The target is a DUF4303 domain-containing protein.

Target sequence: MKPTQEIEALTAEIADVARTSFRTLFENGERYYYCTLFTTGEGHAPSISAWSWEALEREAARQGEESDTPESTIAELIKWSYADSPYCCFRDENFDDVKQLFMERPSIAELEADEWNREFDSRLKAMELAMKRLDDEGIFALNQPRESVCVLVEVMPPDEINTEIALRLNQAESPAMQAWLAEAAE

Starting binder: SEELERRVQEVIEELKELAPNLTSDELIYLIEEKSEELVAGIPDKKLQARKRSEVLIEIFKAIFNN

This is the structural model for those sequences.
Amino acid sequence: MKPTQEIEALTAEIADVARTSFRTLFENGERYYYCTLFTTGEGHAPSISAWSWEALEREAARQGEESDTPESTIAELIKWSYADSPYCCFRDENFDDVKQLFMERPSIAELEADEWNREFDSRLKAMELAMKRLDDEGIFALNQPRESVCVLVEVMPPDEINTEIALRLNQAESPAMQAWLAEAAE
Amino acid sequence: SEELERRVQEVIEELKELAPNLTSDELIYLIEEKSEELVAGIPDKKLQARKRSEVLIEIFKAIFNN
Repeated sequence: MKPTQEIEALTAEIADVARTSFRTLFENGERYYYCTLFTTGEGHAPSISAWSWEALEREAARQGEESDTPESTIAELIKWSYADSPYCCFRDENFDDVKQLFMERPSIAELEADEWNREFDSRLKAMELAMKRLDDEGIFALNQPRESVCVLVEVMPPDEINTEIALRLNQAESPAMQAWLAEAAE
Repeated sequence: SEELERRVQEVIEELKELAPNLTSDELIYLIEEKSEELVAGIPDKKLQARKRSEVLIEIFKAIFNN
């Protein structure tokens, strides 16, 4: 199979699972401002995370019950954190087949440095294209205007590639993107 | 192995104690560092890489999905 066909196949598998997971999450009717796929520096099978304004308010209130820190300050601290979201790894069992596909790919230990860089870039590209596909289907506009949502792919820990991908997936002038660039971007 | 899993649980407990004093980004960096330390003794480099990733994800979920 040609490398381009491998990326397309991986994209399709990621998109299918992510579509199911995000659609299920969005049935709660909340207004989302942040939707992401996140992965590791070794390009493992991704998980989803998301924030709605409603979830942010509830989580900040919950944490505020245990802290002297004002709820508004807590909200600012967690606003863009895939890790702190109650929706982190939502329906992660849906990704089991994708995890198997990623495990079948060559590992960093099997590849020379330039080969690994191409493999890692291919994995991230498949994730980006999957989110782009979902975006083209209107998924991130279901509960709110599309320009109110940052659609992302993120490497854990934070890396400057996250901003590069964000600028390809979102209009730079959108209110959500401007807020993310000012408050979260590396 | 049973010894690796025991050490992973010890690290999870340590990080939960530290978490209130760290930002999420600081905690994620520390999770990565601890994951490397936990698997450093595995001589097979392919197995080491797989276990590092498995351990990293396990610790991440234990810290942030509780």

None of these binders has been made or tested; all structures and binding effects are computed predictions.

Q: Is a binder mutant with S to D at position 24 and I to S at position 57 expected to keep, gain or lose binding?

A: It is expected to lose binding. In the starting design, our baseline, S24 hydrogen-bonds to target D84 and I57 grazes target T40. The mutant cannot be placed reliably. Repulsion between aspartates is plausible, but either mutation could be responsible.

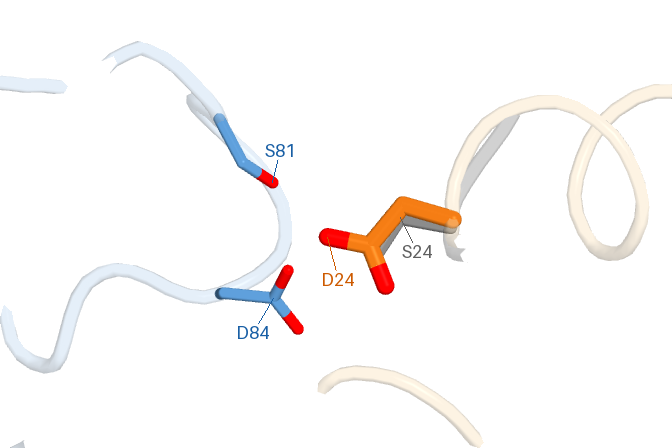
S to D at position 24, overlaid on the baseline pose near target S81 and D84, with the old side chain gray, the new orange and target residues blue. Throughout, dashed lines are the polar contacts of just the one model drawn; a bond that most other predictions lack is treated as absent in the text.

Q: With E to D at position 32, would the binder lose grip?

A: No, its predicted grip tightens greatly, and this becomes the baseline. On the binder's second helix, E32 only brushes target P157, whereas D32 packs against it. The shorter side chain may fit better beside the proline ring while keeping the same charge.

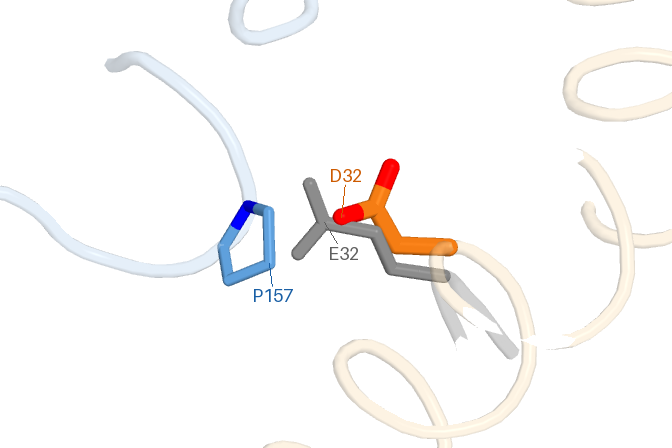
E to D at position 32, beside target P157.

Q: Does the mutant with F to I at position 64 match, exceed or fall short of the baseline's binding?

A: It is predicted to fall far short. On the binder's third helix, isoleucine keeps the contact with target A83 and adds C88. Among other shifts, binder S53 loses a hydrogen bond to target E42, and binder I57 stops packing against target H44. The aromatic ring may help seat the whole helix.

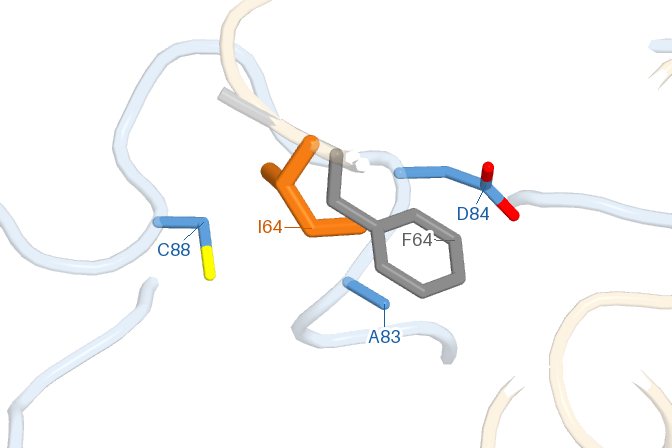
F to I at position 64, with target A83, D84 and C88.

Q: Is I to S at position 57, alone, expected to increase affinity?

A: No, a decrease is expected. Baseline I57 rests against target H44, while serine finds no lasting partner, and binder S53 trades its bond to target E42 for packing against H44. Serine is probably too small or polar here.

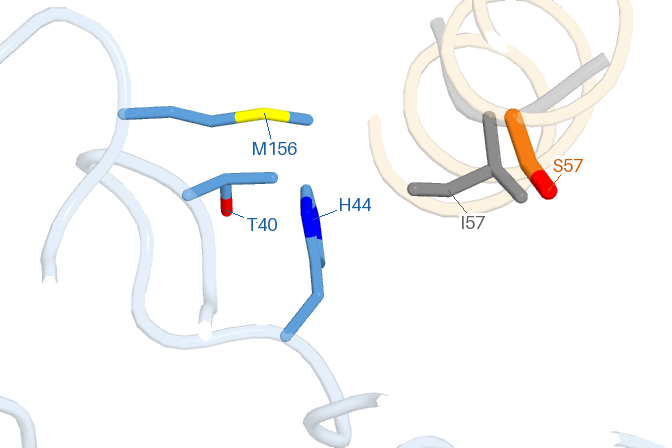
I to S at position 57, with target T40, H44 and M156.

Q: Could S to R at position 24, with E to L at position 54, give a tighter hold?

A: No, the predicted hold is much looser, and no dependable pose emerges. Binder E54 has no steady contact to lose, so suspicion falls on replacing the serine bonded to target D84, though the mutations are not separated.

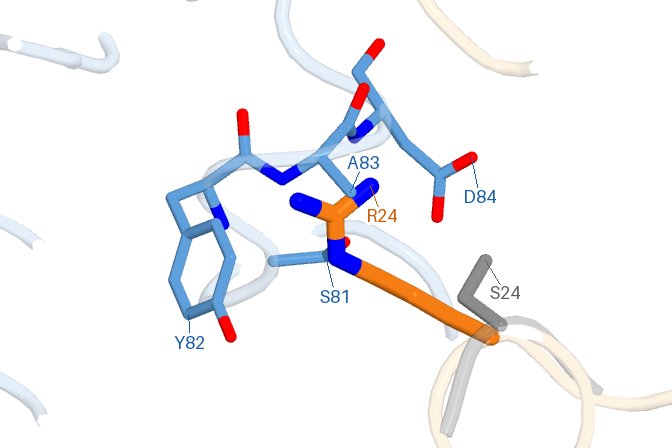
S to R at position 24, overlaid on the baseline pose near target S81, Y82, A83 and D84.

Q: Does the mutant with K to I at position 45 retain less affinity than the baseline?

A: Yes, it is predicted to retain less. Either residue merely skims target A109, and binder S53 even gains contact with target H44. The contacts do not explain this loss.

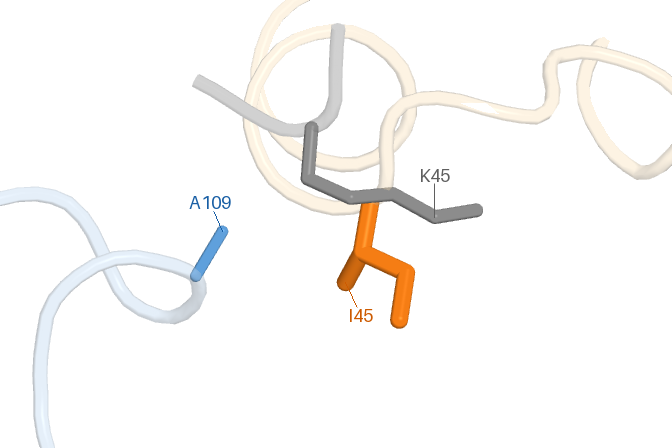
K to I at position 45, beside target A109.

Q: Should we expect N to V at position 65 to keep, gain or lose binding?

A: A gain is expected, and the mutation joins the baseline. Near the binder's end, asparagine hardly reaches target C88 and C89, while valine packs against both. A nonpolar side chain probably suits these fairly hydrophobic loop cysteines better than an amide.

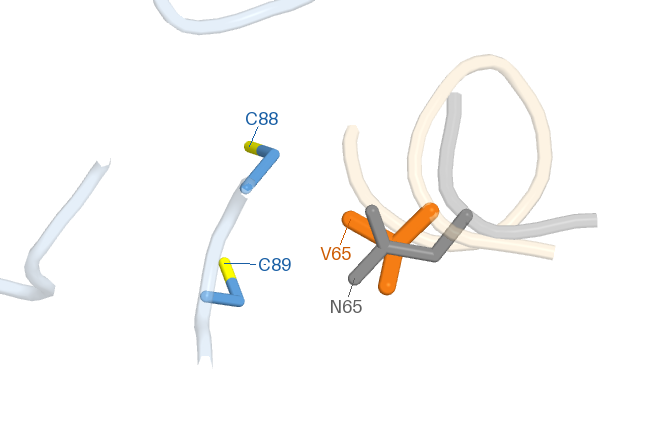
N to V at position 65, with target C88 and C89.

Q: If we made I to W at position 28 and L to M at position 56, would the binder lose grip?

A: Yes, its modelled grip loosens sharply. Baseline I28 nestles against target Y82, M156 and P157, and binder L56 lightly touches target T40 and M156. The mutant has no trustworthy pose. Tryptophan may overcrowd the patch, although methionine could share the blame.

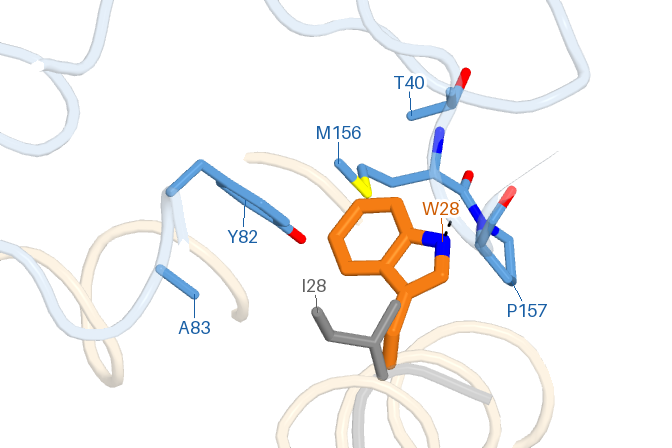
I to W at position 28, with target T40, Y82, A83, M156 and P157.

Q: With S to G at position 24, does binding match, exceed or fall short of the baseline?

A: Computed binding falls far short. Glycine still hydrogen-bonds to target D84, through its backbone. Binder T23 gains target L77, but binder K46 loses target E110 and binder V65 loses target C88. Serine's hydroxyl may set an alignment that distant contacts depend on.

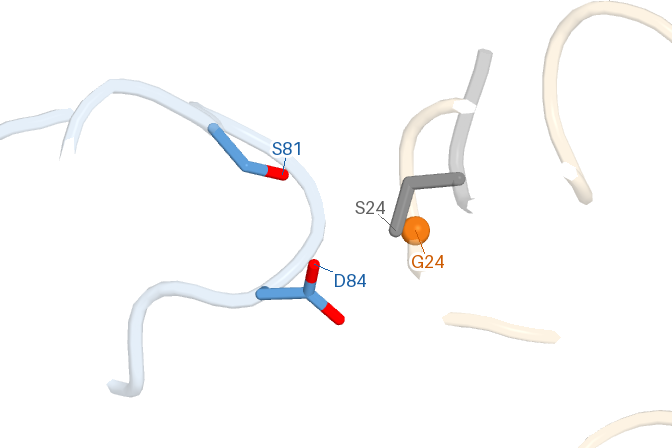
S to G at position 24, with target S81 and D84.

Q: Is F to L at position 60 expected to raise affinity?

A: No, a large drop is expected. Binder F60 sits among target F38, Y82, A83, C88 and M156, and with leucine the binder's placement becomes uncertain. The smaller side chain presumably underfills this hydrophobic pocket.

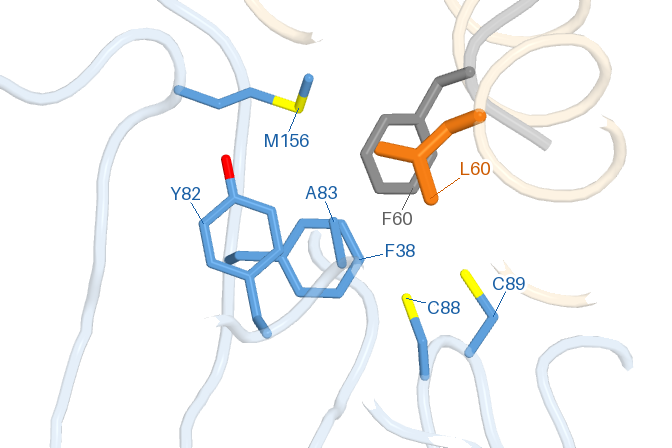
F to L at position 60, among target F38, Y82, A83, C88, C89 and M156.

Q: Could K to A at position 46 tighten the hold?

A: No, the predicted hold stays similar, and the baseline keeps lysine. Alanine still packs against target E110 but cannot form lysine's salt bridge. Binder R50 takes over that pairing, which may offset the loss.

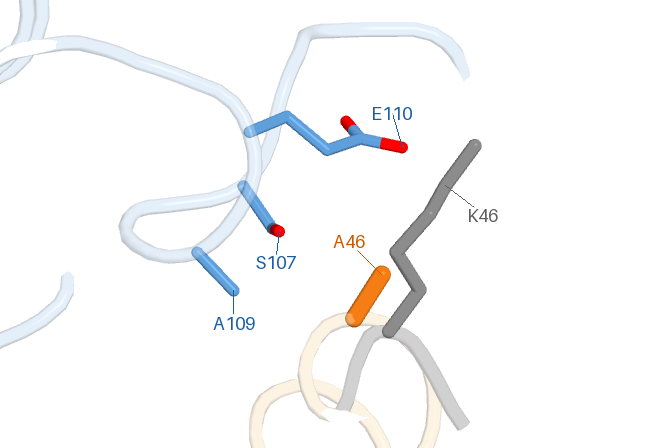
K to A at position 46, with target S107, A109 and E110.

Q: Does R to H at position 52 leave less affinity than the baseline has?

A: Yes, predicted affinity is lower. A salt bridge to target E42 becomes a hydrogen bond, and binder D32 loses its packing against target P157. Histidine, shorter and mostly neutral, is probably a poorer partner for glutamate.

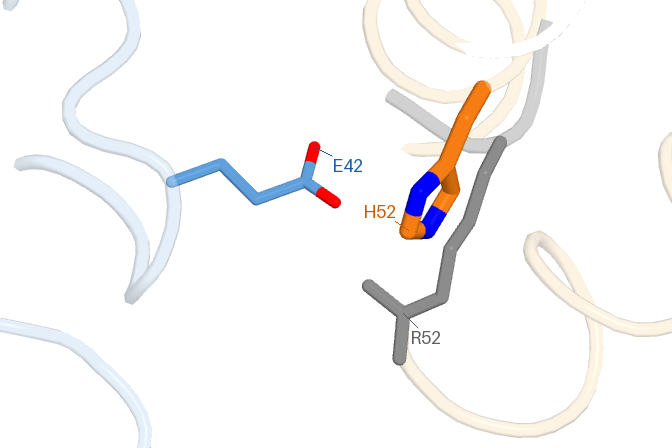
R to H at position 52, beside target E42.

Q: Is the mutant with Y to A at position 29 and L to E at position 56 likely to keep, gain or lose binding?

A: A loss is predicted. Alanine gives up tyrosine's packing against target P157 and P158 and its hydrogen bond to the P158 backbone; binder I28 and D32 also slip off P157. At position 56, a leucine brushing target T40 and M156 becomes a negative charge near target E42. Either mutation could hurt.

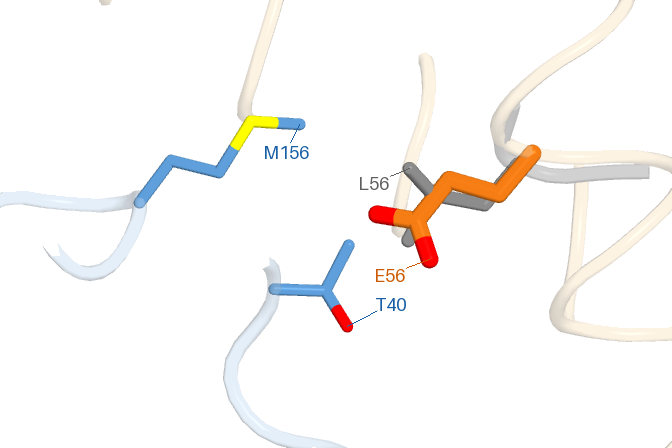
L to E at position 56, with target T40 and M156.

Q: Would S to G at position 53 loosen the binder's grip?

A: No, the computed grip tightens, and the baseline takes on this mutation. Serine hydrogen-bonds to target E42 and H44 and packs against H44, which glycine scarcely touches. Lost contacts do not explain a gain, though removing the side chain might let the helix settle closer.

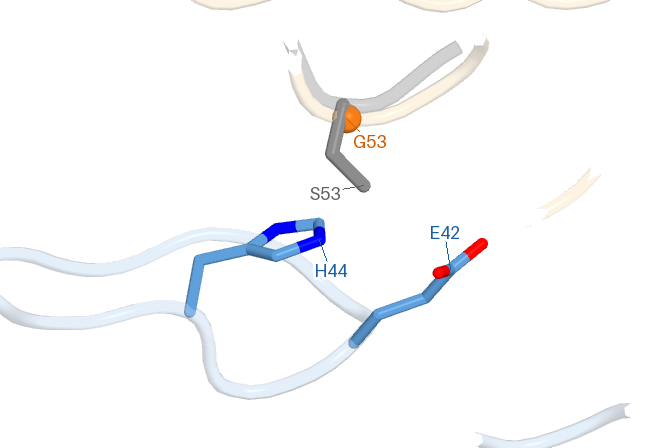
S to G at position 53, with target E42 and H44.

Q: Does I to L at position 57, with F to W at position 60, match, exceed or fall short of baseline binding?

A: It falls far short in the prediction, with no convincing pose. Binder I57 has no steady contact in this baseline, while F60 fills the pocket around target F38 and Y82. Tryptophan may be too bulky there, though its effect is not isolated.

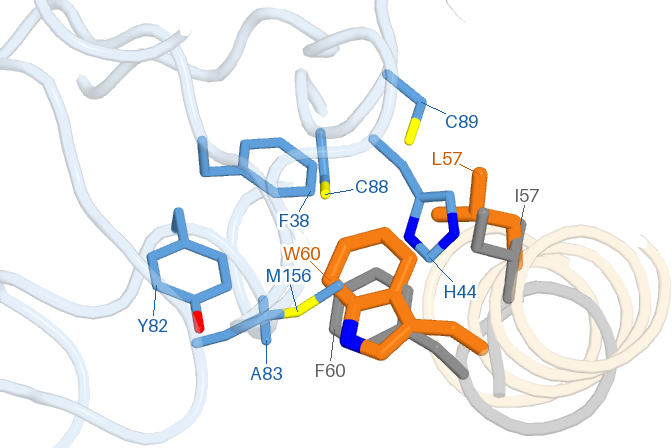
F to W at position 60 and I to L at position 57, with target residues including F38, H44, Y82 and M156.

Q: Is Y to F at position 29 expected to increase affinity?

A: No, little change is expected, so tyrosine stays. Phenylalanine keeps the packing against target P157 but not P158, suggesting that the hydroxyl contributes little.

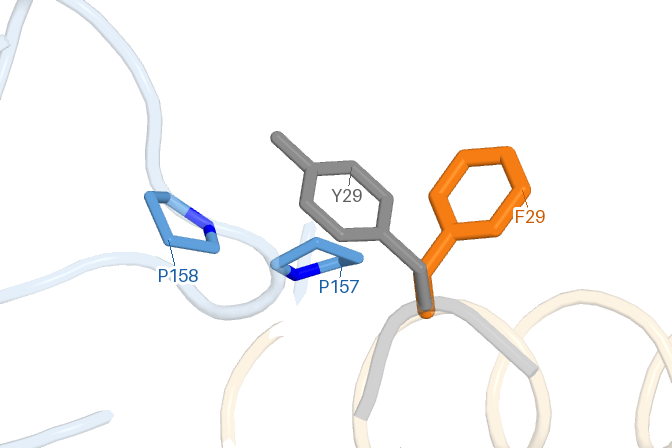
Y to F at position 29, with target P157 and P158.

Q: Could S to K at position 24, with V to I at position 55, give a firmer hold?

A: No, a far looser hold is predicted. Lysine lies against target A83 and loses serine's bond to D84, forming no salt bridge despite the opposite charges. Neither residue at position 55 steadily contacts the target, making lysine the likelier, though unproven, cause.

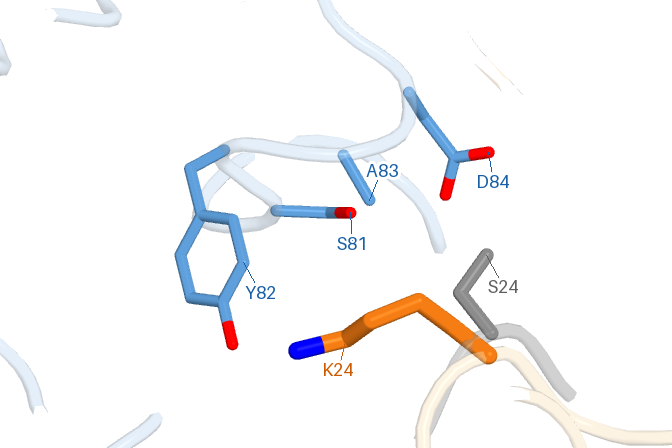
S to K at position 24, with target S81, Y82, A83 and D84.

Q: Does the mutant with D to R at position 25 and I to M at position 57 retain less affinity than the baseline?

A: No, it is predicted to have more, and both mutations are kept. Binder D25 sits near the like-charged target E186, whereas arginine forms a salt bridge with it. Methionine lightly touches target F38, S47, C89 and M156, where isoleucine has no lasting contact. Either or both may help.

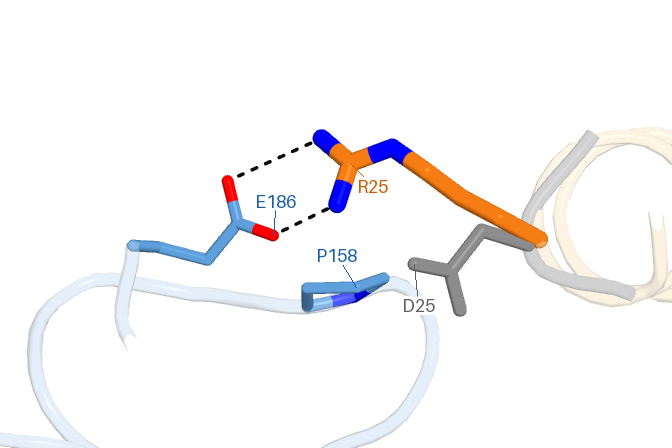
D to R at position 25, with target P158 and E186.

The best design overall carries R25, D32, G53, M57 and V65. It has a confidently modelled interface and is predicted to bind far better than the start.

Final binder: SEELERRVQEVIEELKELAPNLTSRELIYLIDEKSEELVAGIPDKKLQARKRGEVLMEIFKAIFVN

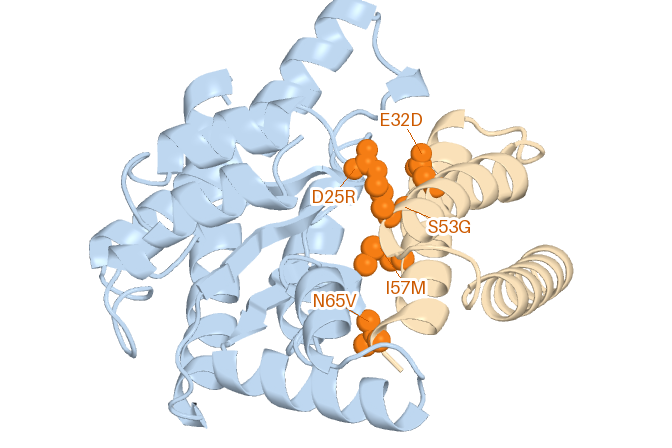
The final complex, with the target pale blue, the binder pale orange and side chains that differ from the start as orange spheres.

So what does this target want? On the binder's third helix, the predictions favor phenylalanine at 60 in the hydrophobic pocket, another at 64 against target A83, and valine at 65 beside target C88 and C89. They also favor arginine at 52 for target E42, glycine at 53, and lysine over isoleucine at 45. On the second helix, they favor serine at 24 for target D84, with isoleucine at 28, an aromatic ring at 29 and aspartate at 32 around target P157. Arginine at 25, facing target E186, and methionine at 57 are supported only as a pair.

The predictions argue against replacing binder S24, F60 or F64, or putting serine at 57. Less certainly, since the evidence comes from double mutants, they also disfavor extra bulk at 28 and a negative charge at 56.